Designing a nanobody against ribosomal protein eS6

The target is eS6, a protein of the small ribosomal subunit, here from the Asgard group of archaea. The binder is a nanobody of 118 residues.

Target sequence: MKIVINDPKLGKSLQKEVSEEKIRSLIGLKIGETISGTIFEYQGYEFKISGGSDSDGVPMRPDVHGGIRKRLFVSKGPGFKPAKLKRKGIRKKKMIRGNIITEDIAQINLIITKWGKEPIFKVEKKPKEKKSKK

Starting nanobody: EVQLVESGGGLVQPGGSLRLSCTASGMDIRRRFVGWYRQAPGNQRELAATITILDILIYADSVKGRFTISRDKNTVYLQMNSLKPEDTAVYYCHLVLQGRDRGLNEYWGQGTQVTVSS

Modelled complex:
């Protein structure tokens, strides 16, 4: 189970493994809502839920209300092949998930909206040398 | 404004029990995020137990099977059984409300000390 934290000021993201219990604490919230970072040990931070996916990788959509999977027809879109070699009447159903976090959600995408005192993007060990470029 | 009043802490021997209470004055806390965090000396504040807006009960692994969280209209409880010295901490009541002006309103109690020692 994981969260992806995006810091829009730094233009950086990190992925943090979190316990299933911590993901379950967000059940009932939806994309666009703000949460306290306290449950993830980021006291003082606030995050906006920007998206997520379930355990099968089915993405959440902010424009689909609810917490269930739905198959929606997608007659056009990226990756759809309109070639006439396809049989007539072929339309791509894409599995999508609604905008509410449920027990099946395995990844939650977050954007920092309020910064706490301790930085999330901590010291990095490797930038101590750049001379190896030549 | 919401005020959280905690009670029920104290000194207890290993294996003993305590029941913590936290009353949210003038606030119906059903269908809210409400629960208990704890902080041992030298450690970060950590989750002990919480109830979600859908009444899902969440426990830290270290307290599962020993602690039971519950609530009524304006009070959240933590029944702590089979207490261990590792449970020694300040326990904080925690309530989260959606703010009317585009934010969270996050409230903390002042904390109640629980000490498990012979």
């Amino acid at each position: 189970m994981k969260i992806v934290i995006n810091d829009p000021k730094l233009g950086k993201s990190l992925q943090k493994e979190v316990s299933e219990e911590k993901i379950r604490s967000l059940i009932g919230l939806k994309i666009g809502e703000t949460i306290s970072g306290t449950i993830f040990e980021y006291q003082g931070y606030e995050f906006k839920i920007s998206g997520g996916s379930d355990s099968d990788g089915v993405p959440m959509r902010p424009d689909v209300h609810g917490g269930i999977r739905k198959r929606l027809f997608v007659s056009k879109g990226p990756g759809f092949k309109p070639a006439k070699l396809k049989r007539k009447g072929i339309r791509k159903k894409k599995m999508i998930r609604g905008n509410i976090i449920t027990e099946d959600i395995a990844q939650i995408n977050l954007i920092i909206t309020k910064w706490g005192k301790e930085p999330i993007f901590k010291v990095e060990k490797k930038p101590k040398e750049k001379k190896s470029k030549k | 404004e919401v005020q959280l009043v905690e009670s029920g802490g104290g000194l207890v021997q290993p294996g003993g029990s305590l029941r913590l209470s936290c009353t949210a004055s003038g606030m119906d806390i059903r269908r809210r995020f409400v629960g208990w965090y704890r902080q041992a000396p030298g450690n970060q504040r950590e989750l002990a137990a919480t109830i979600t807006i859908l009444d899902i009960l969440i426990y830290a692994d270290s307290v599962k099977g020993r602690f039971t969280i519950s609530r009524d209209k304006n009070t959240v409880y933590l029944q702590m059984n089979s207490l261990k010295p590792e449970d020694t901490a300040v326990y904080y009541c925690h309530l989260v409300l959606q703010g009317r002006d585009r934010g969270l309103n996050e409230y903390w109690g002042q904390g109640t000390q629980v000490t498990v020692s012979s």

The site on the target spans helical residues (E21, R24, S25, T38, I39), strand residues (E33 to S36, E46) and loops (I27 to L29, E41 to Q43). Numbering runs sequentially along each chain and follows no antibody scheme. Nothing here is measured: all structures and binding effects are computed predictions. The starting nanobody, which has no reliable placement on the target, is the first running best.

The first design swaps F to Y at position 33, in the binder's CDR1, where the phenylalanine has no dependable contacts. The prediction is a regression from the running best. The tyrosine adds a hydroxyl, but the binder still has no settled position, so contacts cannot explain the drop.

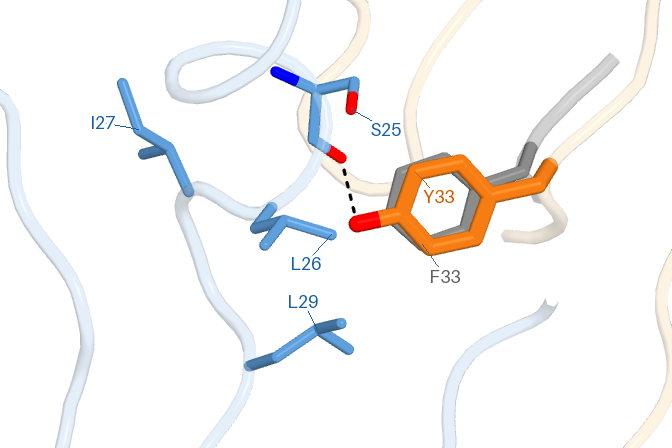
F to Y at position 33 near target S25, L26, I27 and L29, with the old side chain gray, the new one orange and target residues blue. These views use one predicted model apiece and draw its polar contacts as dashes; the discussion ignores those that don't recur across predictions.

The next design swaps I to K at position 58, in CDR2, again with no known contacts to lose. The modelled interface is plausibly less stable. A long, charged side chain replaces a branched hydrophobic one, and where the binder sits remains uncertain.

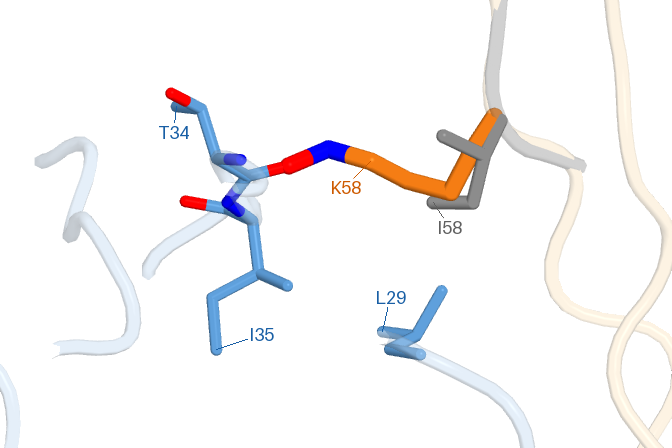
I to K at position 58, with the old binder overlaid on the new pose, near target L29, T34 and I35.

Two swaps come together: L to S at position 54, in CDR2, and L to D at position 104, in CDR3. Neither leucine has an established partner. The computed result is a setback. Both swaps make a hydrophobic position polar, but no convincing pose appears and their effects cannot be separated.

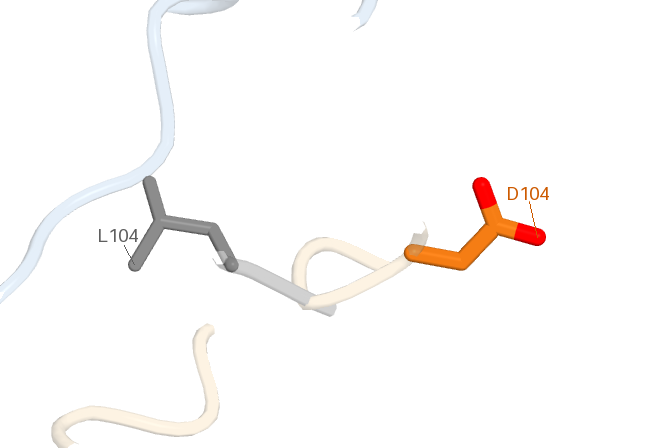
L to D at position 104, with the old binder overlaid on the new pose and no target residue close enough to draw.

Back at position 58, where the isoleucine has no defined contacts, the swap is I to V. With it in place, the binder is predicted to outbind the running best by a wide margin. A credible pose emerges, with V58 against the target's helical E21 and S25. Valine is one carbon smaller than isoleucine, which may let CDR2 settle closer to the helix. This design becomes the running best.

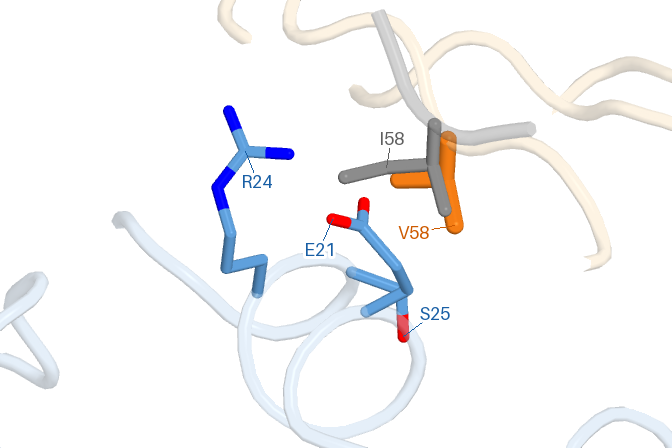
I to V at position 58, beside target E21, R24 and S25.

Next door in CDR2 comes L to P at position 57. The leucine's backbone makes a hydrogen bond to target R24. Predicted binding worsens, and the pose becomes unreliable again. Proline restricts the backbone and has no amide hydrogen, so it probably disturbs the shape of this stretch.

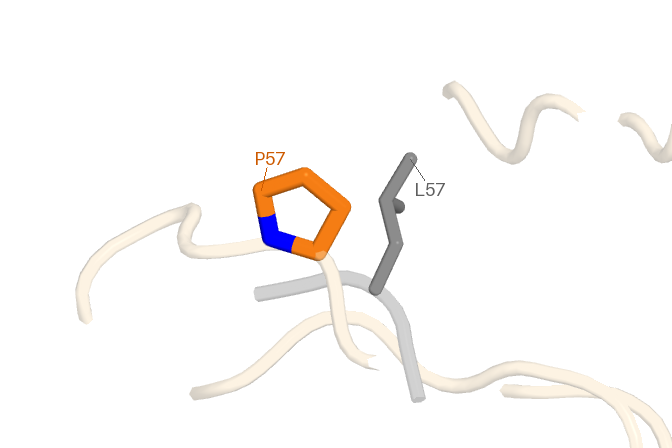
L to P at position 57, with no target residue close enough to draw.

Another CDR2 design swaps I to R at position 53, where the isoleucine only grazes target L29. The prediction is an improvement on the running best. R53 forms a salt bridge with target E33, and the likely gain is that a long, positive side chain reaches an acidic partner that isoleucine cannot use. The running best now carries R53 and V58.

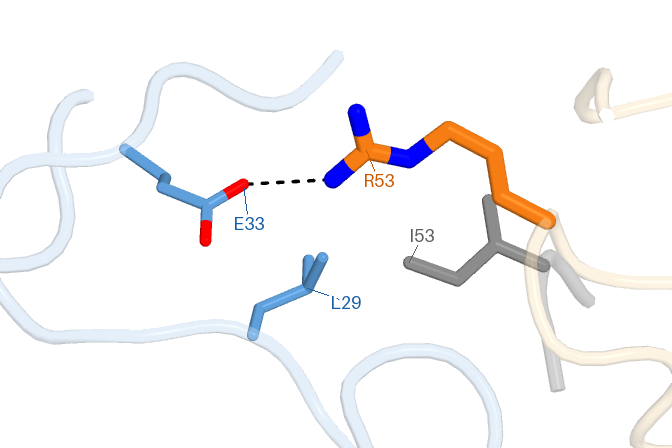
I to R at position 53, beside target L29 and E33.

The following design swaps I to L at position 56, a CDR2 residue that rests on target I27. The interface is plausibly less stable in the prediction. L56 still rests on I27, so the contacts do not explain the loss. The two side chains are the same size but branch differently, which may matter for the fit.

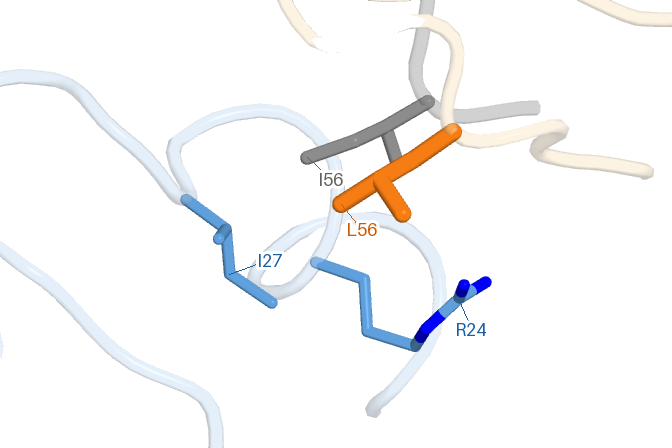
I to L at position 56, beside target R24 and I27.

Position 57, with its backbone hydrogen bond to target R24, now goes from L to D. The computed effect is neutral, and the running best stays. D57 keeps the same bond. Since aspartate is tolerated and proline is not, the backbone here seems to matter more than the side chain.

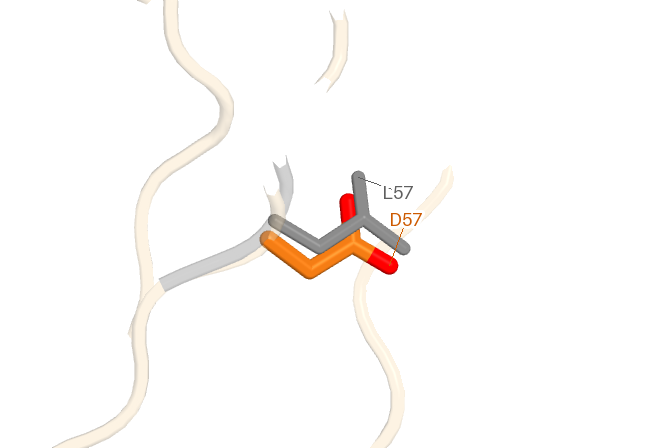
L to D at position 57, with no target residue near enough to show.

The next design pairs V to E at position 58 with R to Q at position 102, in CDR3. The valine nestles against target E21, R24 and S25, while the arginine just brushes target T34. The binder is predicted to underperform the running best badly, and it loses its settled pose. A glutamate beside target E21 could be repelled, and lysine also fared poorly at 58, but the swap at 102 may share the blame.

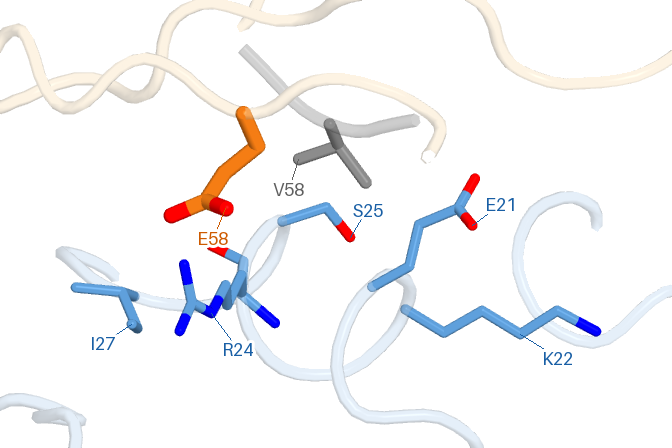
V to E at position 58, near target E21, K22, R24, S25 and I27.

Two CDR2 swaps follow: L to S at position 54 and Y to L at position 59. L54 lies against target G28, and Y59 lightly touches target E21. Predicted binding worsens. S54 makes a hydrogen bond to the backbone of target I27, and L59 has no lasting contact. Elsewhere, the binder's R53 gains packing on target L29, while its Y37 loses target I39. The new bond may not repay the lost hydrophobic contact, though neither swap is tested alone.

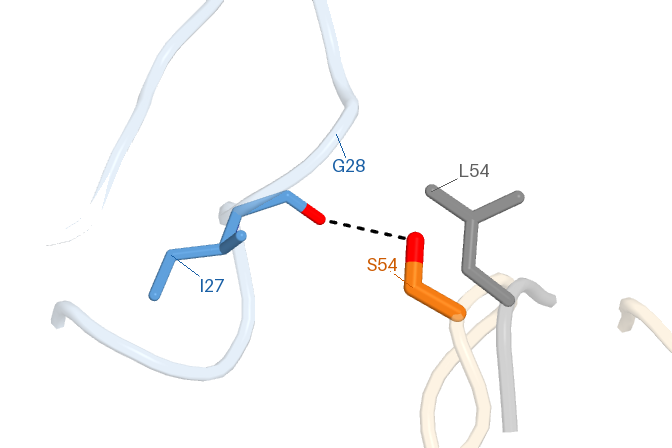
L to S at position 54, beside target I27 and G28.

Another pair is F to L at position 33 and V to L at position 96, in CDR3. F33 sits against target L29, and V96 has no consistent contact. The prediction is an improvement on the running best. Both leucines touch the target only lightly, L33 at S25 and L29, and L96 at L29, T34 and I35.

The contacts around them shift. The binder's L47 moves from target I39 to E21, and its T50 and T52 gain packing on target S25 and I27 respectively. Binder H94 leaves target T38, and the backbone bond from L57 to target R24 goes, so that bond appears dispensable. The gain may come from a reseating of the whole face, and neither swap can claim it alone. Both join the running best.

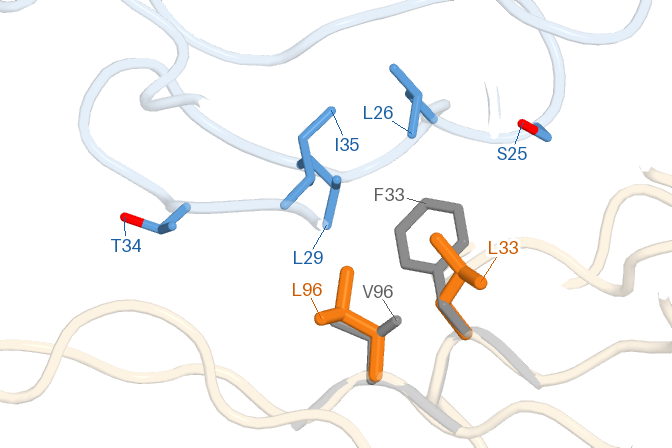
F to L at position 33 and V to L at position 96, with the old binder overlaid on the new pose, near target S25, L26, L29, T34 and I35.

Within CDR3, L to P at position 96 comes with L to F at position 104. L96 skims target L29, T34 and I35, while L104 packs against target T34, I35, S36 and E46. The modelled interface is plausibly far less stable. P96 only grazes S36, and F104 holds no steady contact. Binder H94 regains target T38, binder L97 gains packing and a backbone hydrogen bond with target S36, and binder D61 moves away from the like charge of target E21. These changes apparently cannot make up for a rearranged CDR3.

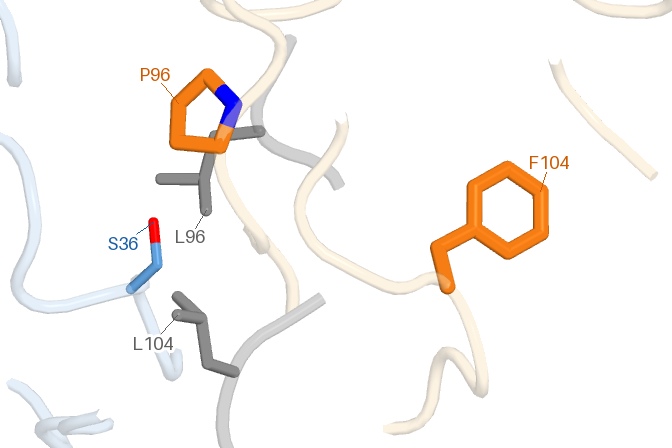
L to P at position 96 and L to F at position 104, with the old binder overlaid on the new pose, near target S36.

Now L to F at position 104 is made alone, replacing the leucine that covers target T34, I35, S36 and E46. The computed result is a large setback. F104 keeps three of these partners but loses S36, suggesting that a rigid ring fits the strands less well. This swap is thus costly even without the proline.

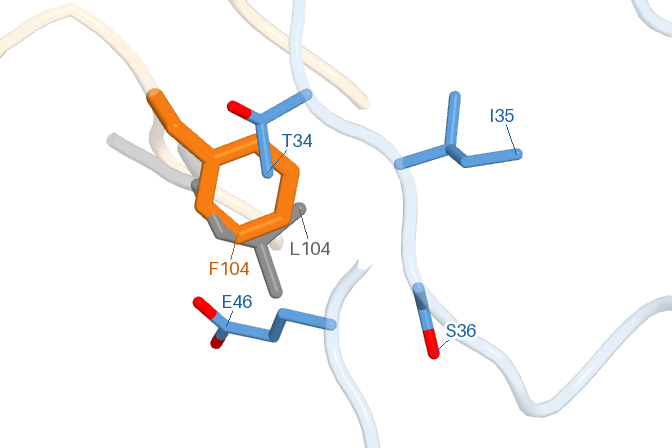
L to F at position 104, beside target T34, I35, S36 and E46.

In CDR2, the next swap is Y to W at position 59, where the tyrosine makes glancing contact with target E21. The binder is expected to fall far short of the running best. W59 touches E21 just as lightly, but binder L47 returns from target E21 to I39, and binder T50 and T52 lose their packing. The bond from L57 to target R24 returns, and binder L96 packs on target S36. The larger ring may push the binder back toward its earlier seating.

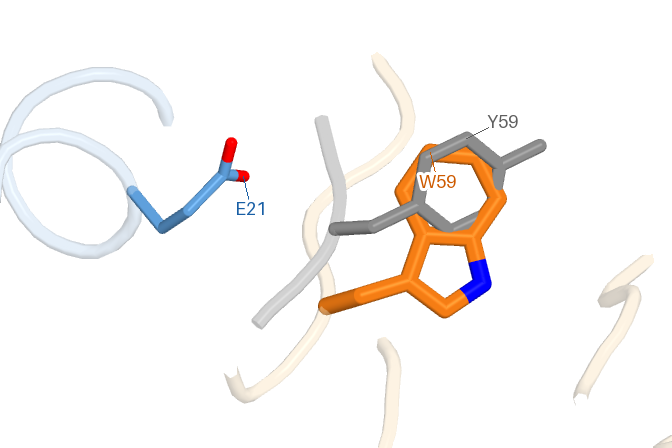
Y to W at position 59, beside target E21.

Another design swaps L to R at position 104, replacing the leucine on the target's strands. Predicted binding worsens sharply. R104 finds no stable partner, not even the acidic target E46, although binder E106 picks up packing on target S36. The spot seems to need a fitted hydrophobic group more than a complementary charge.

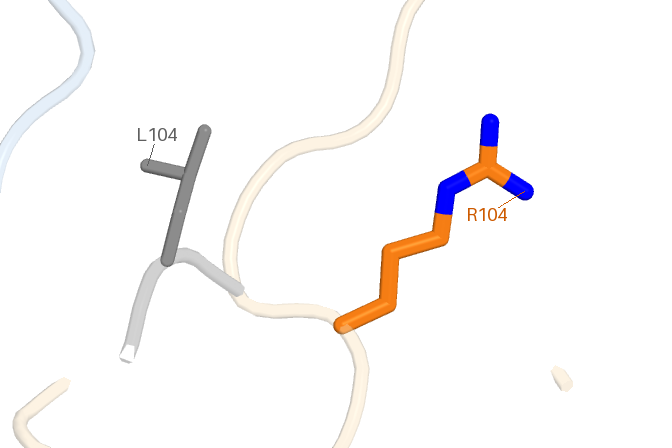
L to R at position 104, with the old binder overlaid on the new pose and no target residue within drawing range.

The same strand-packing leucine is then swapped, L to N at position 104. The prediction is a large regression from the running best. N104 has no persistent contact with the target. Asparagine is close to leucine in size but polar, so together with phenylalanine and arginine it suggests that both shape and hydrophobicity count.

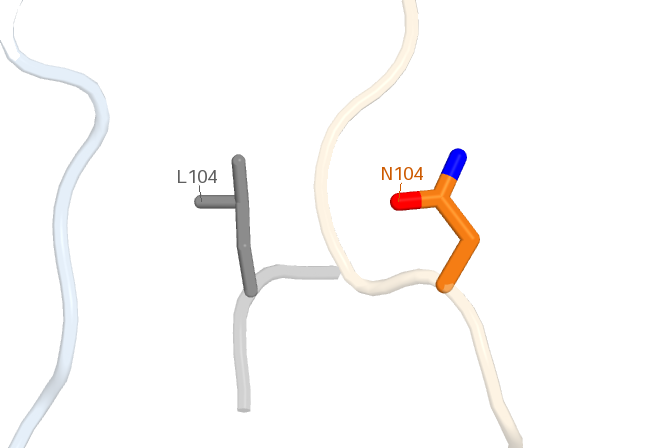
L to N at position 104, with the old binder overlaid on the new pose and no target residue near enough to show.

The overall best design carries four swaps: F to L at position 33, I to R at 53, I to V at 58 and V to L at 96. It has a confidently modelled interface and is predicted to bind far better than the start.

Final nanobody: EVQLVESGGGLVQPGGSLRLSCTASGMDIRRRLVGWYRQAPGNQRELAATITRLDILVYADSVKGRFTISRDKNTVYLQMNSLKPEDTAVYYCHLLLQGRDRGLNEYWGQGTQVTVSS

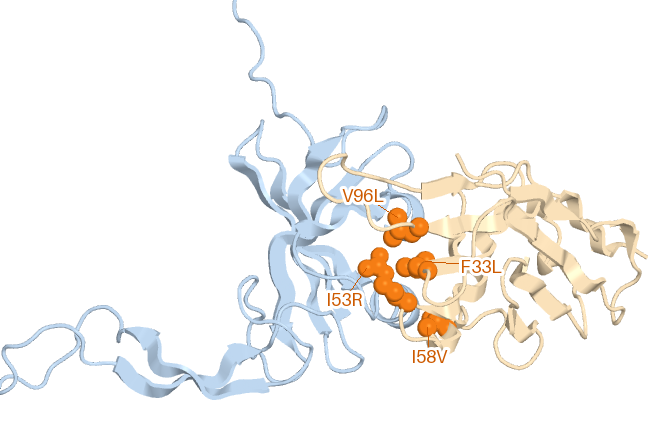
The whole final complex, with the target pale blue, the binder pale orange and side chains that differ from the start as orange spheres.

Against this target, the predictions favor closely fitted, mostly nonpolar side chains and a well-placed charge. In CDR2, they favor a small valine at 58 against target E21 and R24, and an arginine at 53 that pairs with target E33. They also favor isoleucine at 56 on target I27, with binder T50, T52 and L54 covering target S25, I27 and G28. In CDR3, they favor leucine at 104 on target T34, I35, S36 and E46. Leucines at binder positions 33 and 96 are supported only as a pair.

The framework contributes too, with Y37 and W108 on target T38, L47 on target E21, and Q44 hydrogen bonded to the backbone of target E41. Binder E46 and D61 remain close to the like charges of target E41 and E21 respectively, and no design swaps either.

The predictions argue against an aromatic, charged or polar replacement at binder position 104, proline at 57, tryptophan at 59 and leucine at 56. Less firmly, they also argue against a charge at 58 or serine at 54.